Nanobody variants against a DUF1327 domain-containing protein

The target is a DUF1327 domain-containing protein.

Target sequence: MNLQALKQALKPKLNETKIDGFTVYIHRPSIKDASNCTTLEAVLVYCVKDENGKPIFALEDDNDLINVSEIDQVLANEIYIKVLALISTEDEVDSTEKK

Starting nanobody, numbered sequentially along the chain: EVQLVESGGGLVQPGGSLRLSCAASGRSIYGLILAWYRQAPGKGRELVAGISGMRGTNYADSVKGRFTISRDNAKNTLYLQMNSLRPEDTAVYYCAAVEPGSKPVDELTAEDYAYWGQGTLVTVSS

Predicted structure:
Amino acid sequence: MNLQALKQALKPKLNETKIDGFTVYIHRPSIKDASNCTTLEAVLVYCVKDENGKPIFALEDDNDLINVSEIDQVLANEIYIKVLALISTEDEVDSTEKK
Amino acid sequence: EVQLVESGGGLVQPGGSLRLSCAASGRSIYGLILAWYRQAPGKGRELVAGISGMRGTNYADSVKGRFTISRDNAKNTLYLQMNSLRPEDTAVYYCAAVEPGSKPVDELTAEDYAYWGQGTLVTVSS
């Protein structure tokens, strides 16, 4: 068995999506990060990446990353809801997504 | 704007069970942080249980092991299953909701919740 290939296959899968015309990549948290995903802001920091798998958001001011607390609440919620849809197994038939 | 309406309250004997429902309308509860609060006569409102959009939960120590909070996003409804009821559980029970943000469900206080129901009375008495 090629253990390195299995390791890559088991990493969270990046899923391309668009927010206000910009492309970002969302994914389910790794086991390590899952316990940290207790707020909307943390979900954006840990589960939203650029095309190279690098973080886009930070919890505080950062020279290279966007401070998540400063973004538009509606846009932040849209990203968050998309990540929730990747995570939720019991809510996959949520009727509100059909509206 | 979400409207919340509680139901399922009533009179029950000690040791009994009740299931409270909170029906939401106006918008989806999907992603919202939801909670049950209660207020006994002459006392302030206290948290009973909270549940996040990620389904993380927290419970008041006085109800752990006896009460279970749950959500059904497809039915736009929050539930509280109350087992092994005691006289001290007598209160008006309120459903509450708020948009997610920087605070996890276990750090929220009543003042953080934006939407509230009118309450349903639970009386536990012989």

All structures and binding outcomes here are computed predictions, not measurements.

1. The binder's Pro104, in CDR3, rests against the target's Thr38 and Thr39. Is proline 104 to tyrosine harmful or helpful? Very harmful, the prediction says, so the starting design remains the running best. The variant cannot be placed reliably on the target. A large aromatic ring may simply not fit beside this target loop.

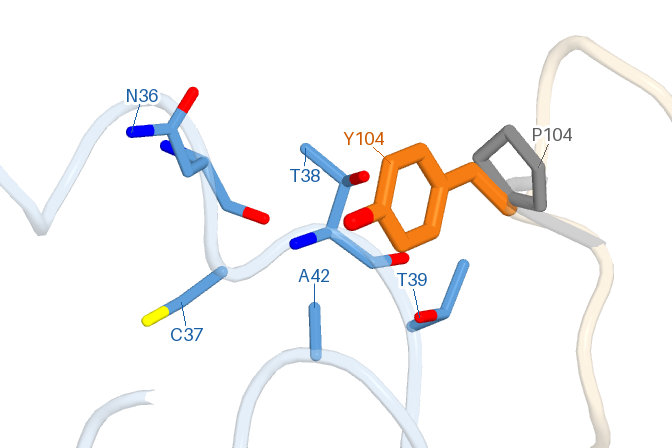
Proline 104 (gray) to tyrosine (orange), laid onto the earlier pose, with target residues including Thr38 and Thr39 in blue. In every panel, a dashed line is a polar contact in that particular model; only those that persist from model to model count as bonds in the text.

2. Also in CDR3, Pro100 lies against the target's Leu40 and Tyr80. Would proline 100 to valine leave the nanobody binding any differently? Yes, far more weakly, by prediction, and proline stays. No dependable bound arrangement emerges. Valine is similarly small and nonpolar, which suggests that proline's ring shape or its restraint on the backbone matters.

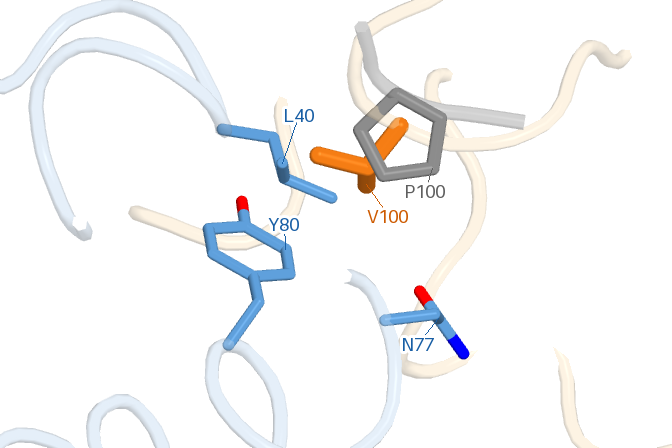
Proline 100 to valine, overlaid on the earlier pose near target Leu40, Asn77 and Tyr80.

3. The binder's Tyr30, in CDR1, touches the target's Ile81. Where does tyrosine 30 to phenylalanine belong: stronger binder, weaker binder, or no change? It is a stronger predicted binder and becomes the running best. Phe30 reaches the target's Ile81, Leu84, Ala85, Ser88 and Val93, while binder Arg55 gains a salt bridge to target Glu92. With no hydroxyl to bury, the ring probably settles more easily onto this largely nonpolar helix face.

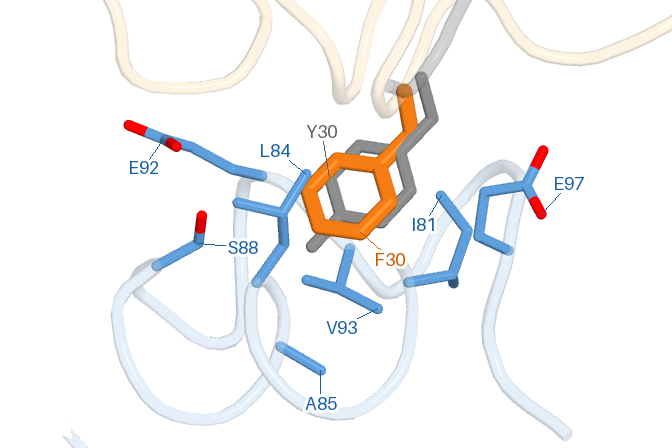
Tyrosine 30 to phenylalanine, with target Ile81, Leu84, Ala85, Ser88 and Val93.

4. With Phe30 in place, the binder's Pro100 still meets target Leu40 and Tyr80. Would ordering proline 100 to leucine give us a better binder? No, it is expected to be far worse, and we keep proline. The complex has no trustworthy arrangement. Extra hydrophobic bulk seems to be no substitute for the ring.

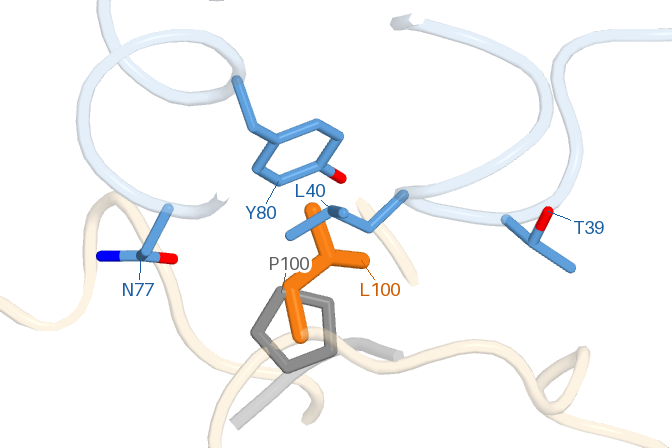
Proline 100 to leucine, laid onto the earlier pose beside target Leu40 and Tyr80.

5. In the running best, Pro104 leans on the target's Thr39. Does the proline 104 to serine variant gain or lose affinity? It gains predicted affinity, and Ser104 is carried forward with Phe30. The serine sits against target Thr38. A small, neutral, polar side chain plausibly suits this threonine-bearing loop, although so modest a change in contacts does not fully explain the gain.

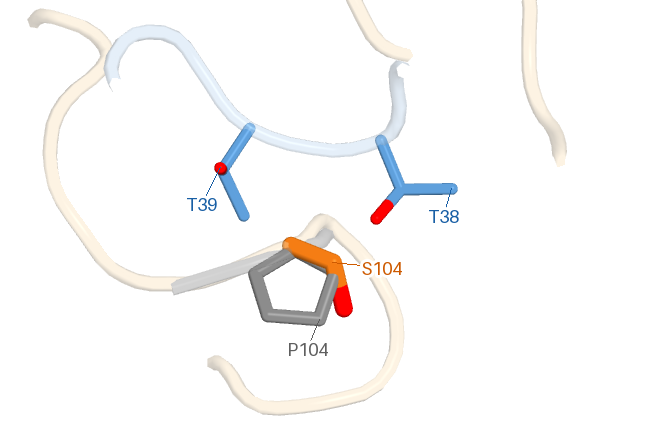
Proline 104 to serine, with target Thr38 and Thr39.

6. The binder's Ser28, in CDR1, grazes target Thr96, and its Gly53, in CDR2, brushes target Tyr80 and Leu84. Does serine 28 to aspartate with glycine 53 to methionine enhance affinity over the running best? No, computed affinity is greatly diminished, and neither mutation is kept. The variant finds no convincing position on the target. Methionine may crowd the helix, but the pair cannot tell us which mutation is responsible.

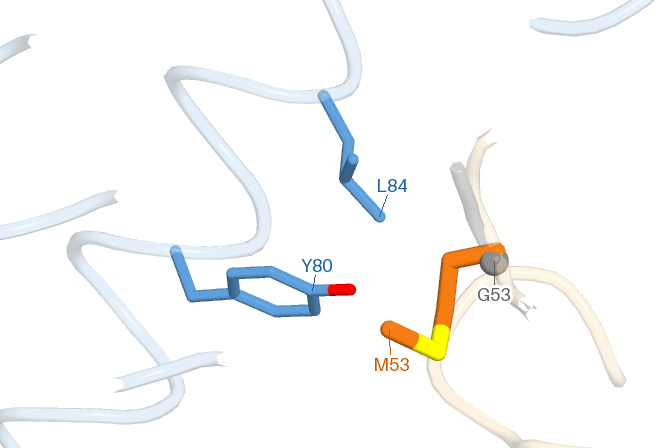
Glycine 53 to methionine, overlaid on the earlier pose near target Tyr80 and Leu84.

7. The binder now carries Ser104, and its Pro100 still contacts target Leu40 and Tyr80. Is proline 100 to leucine harmful or helpful in this setting? It is again predicted to be very harmful, and is dropped. Once more the placement is too uncertain to read contacts from. Changing position 104 does not appear to relax the need for proline at 100.

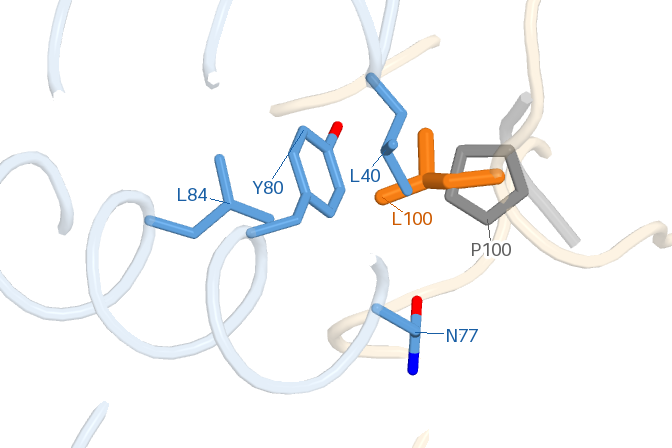
Proline 100 to leucine, set on the earlier pose with target Leu40, Tyr80 and Leu84.

8. The binder's Gly53 has only glancing contact with target Tyr80 and Leu84. Would glycine 53 to phenylalanine make it bind any differently? Yes, far more weakly in the prediction, so glycine stays. Phe53 presses on target Thr38, Thr39, Val43, Tyr80 and Leu84, and the backbone of binder Gly31 gains a hydrogen bond to that tyrosine. But the nanobody shifts, and its Met54 loses target Val43 and Leu84. The ring probably acts as a wedge, making its contacts at the expense of a better overall fit.

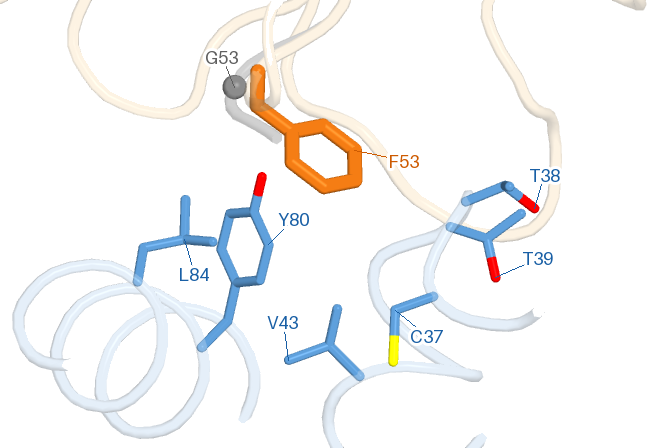
Glycine 53 to phenylalanine, among target Thr38, Thr39, Val43, Tyr80 and Leu84.

9. The binder's Ser28 only just reaches target Thr96. Is serine 28 to threonine a case of stronger binding, weaker binding, or no change? Essentially no change is predicted, and the running best stands. Thr28 makes no lasting target contact, and binder Phe30 loses its contact with target Ala85. Neither of the lost contacts seems to contribute much.

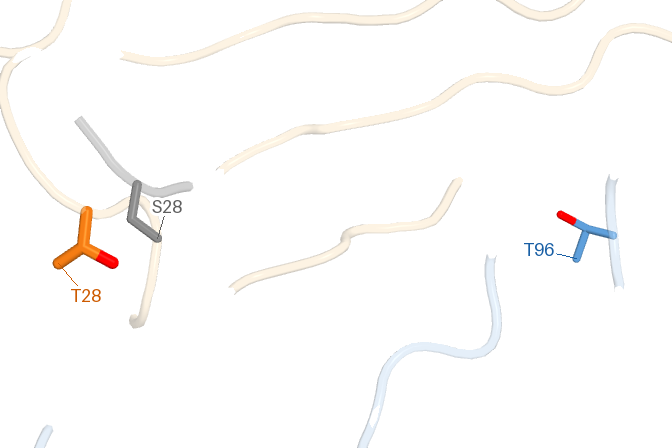
Serine 28 to threonine, with target Thr96.

10. In the running best, Phe30 spans the target's Ile81, Leu84, Ala85, Ser88 and Thr96. Would ordering phenylalanine 30 to arginine get us a better binder? No, a worse one is expected, so phenylalanine stays. Arg30 holds on to Ile81 alone, the nanobody moves, and its Arg55 loses the salt bridge to target Glu92. A flexible, charged side chain is probably a poor match for this mostly nonpolar patch.

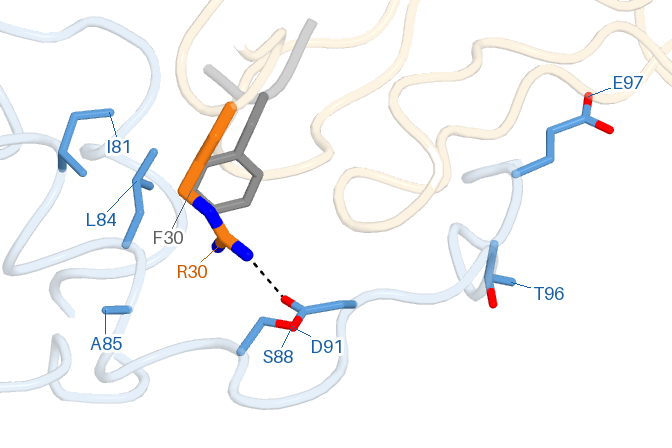
Phenylalanine 30 to arginine, with target Ile81, Leu84, Ala85 and Ser88.

11. Consider the same binder ring, lying along the target helix from Ile81 to Ser88. Does phenylalanine 30 to leucine gain or lose affinity? It loses modelled affinity and is set aside. Leu30 retains only Ile81, and the pose changes: binder Arg55 trades target Glu92 for Asp91, which also takes a hydrogen bond and packing from the binder's framework Asn73. Hydrophobicity alone seems insufficient, perhaps because leucine lacks the broad, flat face of a ring.

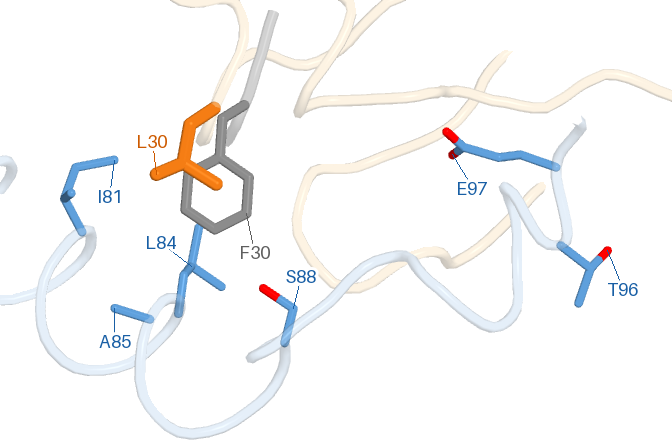
Phenylalanine 30 to leucine, with target Ile81, Leu84, Ser88 and Thr96.

12. The binder's Gly53 skims target Tyr80 and Leu84. Does the glycine 53 to leucine variant show enhanced affinity? No, predicted affinity falls sharply, and glycine is retained. No reliable complex is found. Taken with the phenylalanine result at this position, this suggests that there is little room for a side chain, or that the loop needs glycine's backbone freedom.

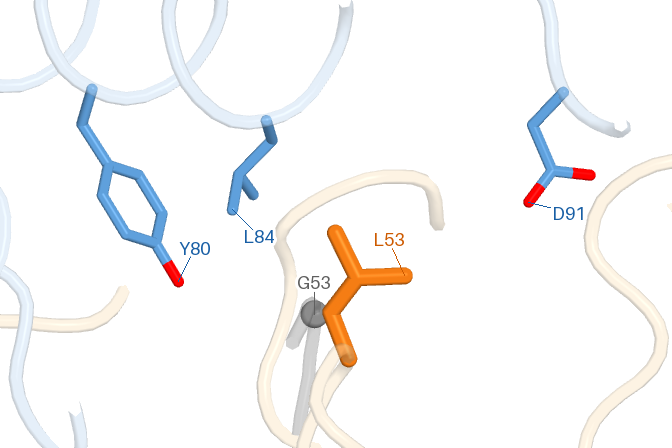
Glycine 53 to leucine, with target Tyr80, Leu84 and Asp91.

13. The binder's Phe30 covers the target patch around Ile81 and Leu84, while its Ser52, in CDR2, has no consistent partner. Is phenylalanine 30 to isoleucine with serine 52 to asparagine harmful or helpful? Harmful, as computed, and both are discarded. Ile30 merely grazes Ile81 and Leu84, and Asn52 brushes target Thr38. The nanobody repositions, its Arg55 switching from target Glu92 to Asp91. Loss of the ring is a likely cause, though this variant does not separate the mutations.

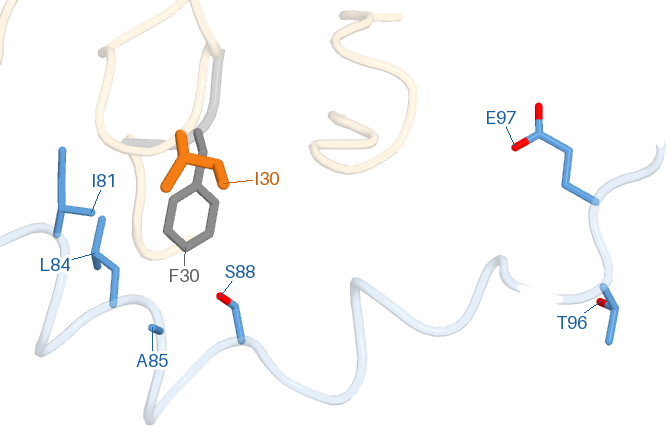
Phenylalanine 30 to isoleucine, with target Ile81, Leu84, Ala85 and Ser88.

14. The binder's Ser102, in CDR3, lightly touches target Thr39 and Glu41, while its Phe30 rests on the helix. Would phenylalanine 30 to arginine with serine 102 to glycine bind any differently from the running best? Yes, more weakly, by prediction, so neither is adopted. Arg30 scarcely reaches target Ile81, and Gly102 keeps the same faint contacts as serine. The outcome resembles that of arginine alone, suggesting that glycine offers no rescue.

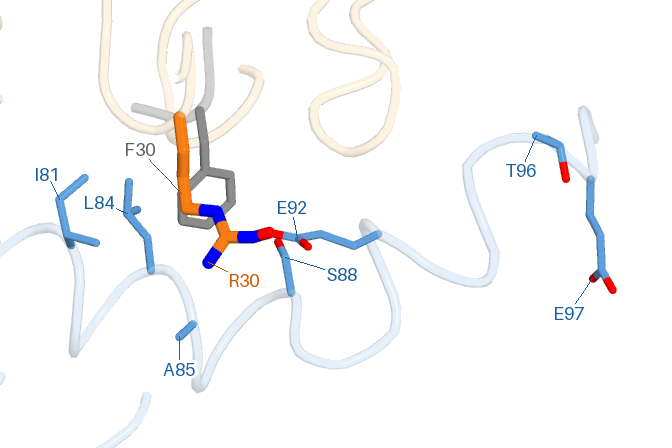
Phenylalanine 30 to arginine, with target Ile81, Leu84, Ser88 and Glu92.

15. The binder's Gly101 hydrogen-bonds to target Leu40, backbone to backbone, and its Ser104 sits against target Thr38. Which bin takes glycine 101 to methionine with serine 104 to valine: stronger, weaker, or unchanged? Far weaker, the prediction says, and the running best stands. The variant has no credible bound position. A side chain at 101 might keep the backbones apart, or branched valine might fit poorly at 104; either or both could be responsible.

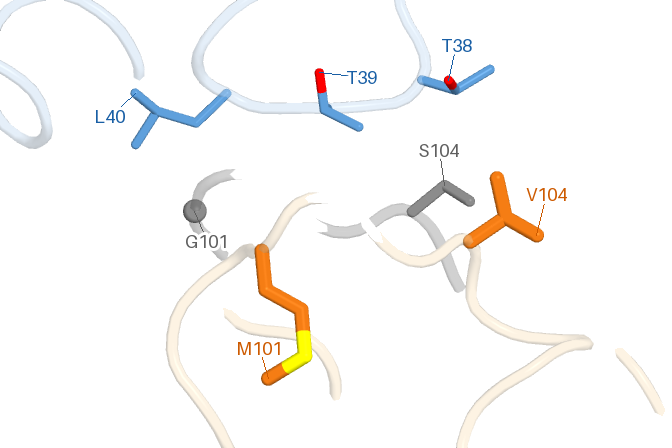
Glycine 101 to methionine and serine 104 to valine, with target Thr38, Thr39 and Leu40.

16. Return to the binder's Phe30, on target Ile81, Leu84, Ala85, Ser88 and Thr96. Would ordering phenylalanine 30 to isoleucine alone give us a better binder? No, a worse one is predicted, and we keep the ring. Ile30 contacts only Ile81, the pose alters, and binder Arg55 parts from target Glu92. Isoleucine thus does harm without Asn52, probably because, like leucine, it covers too little of the helix.

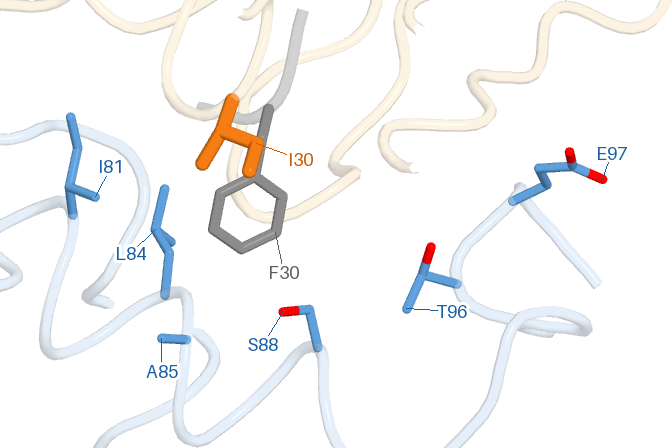
Phenylalanine 30 to isoleucine, with target Ile81, Leu84, Ser88 and Thr96.

17. The binder's Phe30 and Gly53 meet the same target helix, the first broadly and the second faintly at Tyr80 and Leu84. Does phenylalanine 30 to tyrosine with glycine 53 to leucine gain or lose affinity? It loses a great deal of predicted affinity and goes no further. Its placement is too doubtful to describe. Each residue has already fared worse in a separate comparison, so both may contribute.

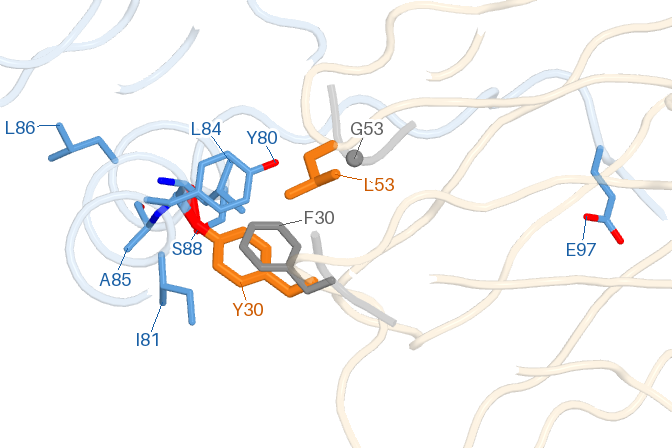
Phenylalanine 30 to tyrosine and glycine 53 to leucine, laid onto the earlier pose near target Tyr80, Ile81 and Leu84.

18. The binder's Ser28 grazes target Thr96, and its Gly56, in CDR2, has no stable target contact. Does serine 28 to arginine with glycine 56 to glutamine enhance affinity? Yes, computed affinity is enhanced, and both join the running best. Arg28 lies against target Ser95 and Lys98. Gln56 hydrogen-bonds to the backbone of target Cys37 and touches Thr38, while binder Phe30 gives up target Ala85. Longer polar side chains seem to bridge gaps that the short residues leave open, though neither mutation can be credited alone.

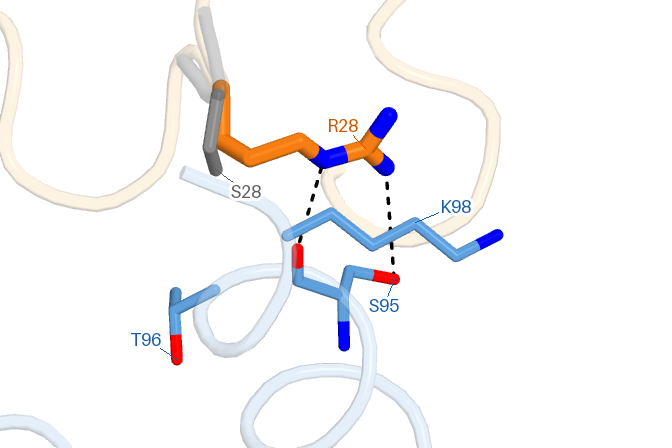
Serine 28 to arginine, with target Ser95, Thr96 and Lys98.

19. The binder's Ser104 rests on target Thr38. Is serine 104 to aspartate harmful or helpful? Harmful, according to the prediction, so serine stays. Asp104 still contacts Thr38, but binder Gln56 loses its hydrogen bond to the backbone of target Cys37. A carboxylate is costly to shield from water, and it may unsettle the fit along this loop.

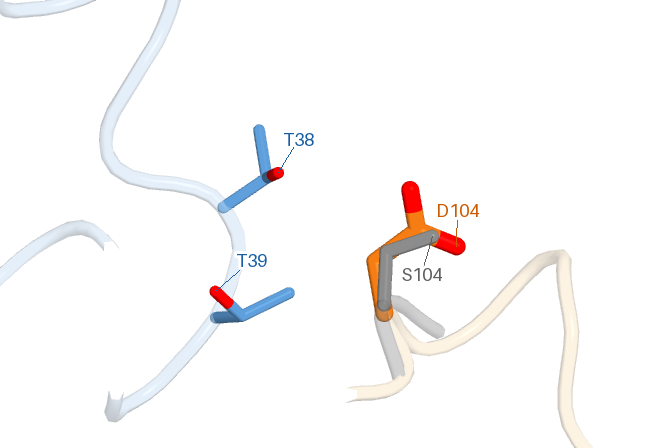
Serine 104 to aspartate, with target Thr38 and Thr39.

The best design overall is variant 18, which combines serine 28 to arginine, tyrosine 30 to phenylalanine, glycine 56 to glutamine and proline 104 to serine. It is predicted to bind far better than the start, with moderate confidence in its modelled interface.

Final sequence: EVQLVESGGGLVQPGGSLRLSCAASGRRIFGLILAWYRQAPGKGRELVAGISGMRQTNYADSVKGRFTISRDNAKNTLYLQMNSLRPEDTAVYYCAAVEPGSKSVDELTAEDYAYWGQGTLVTVSS

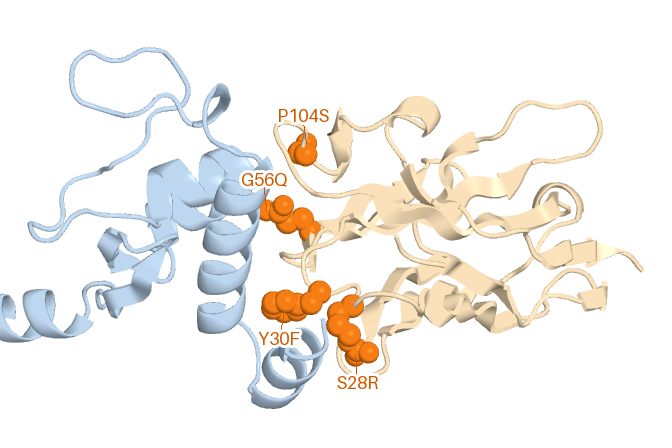
The whole final complex, with the target pale blue, the binder pale orange and side chains that differ from the start as orange spheres.

What, then, does this target want from a binder? On the helix face formed by its Ile81, Leu84 and Ser88, the predictions favor a flat, nonpolar ring at binder position 30: phenylalanine outperforms tyrosine, leucine, isoleucine and arginine. That ring tends to come with a salt bridge from binder Arg55 to target Glu92. Binder Met54 adds packing on target Leu84 and Ile87, and binder Asn73 touches Glu92, though positions 54, 55 and 73 are untested by mutation.

Around the target's Thr38 to Glu41, the predictions favor a compact stretch of CDR3. Binder Pro100 fits against target Leu40 and Tyr80, Gly101 bonds to the backbone of target Leu40 and Glu41, Ser102 touches target Glu41, and small, neutral Ser104 meets target Thr38. Long polar side chains are favored at binder positions 28 and 56, where arginine and glutamine are supported only as a pair.

The predictions argue against trading the binder's Pro100 for valine or leucine, putting a large ring or negative charge at 104, and adding bulk at Gly53. A residue that hardly touches the target may be valuable because it leaves room for its neighbours to fit.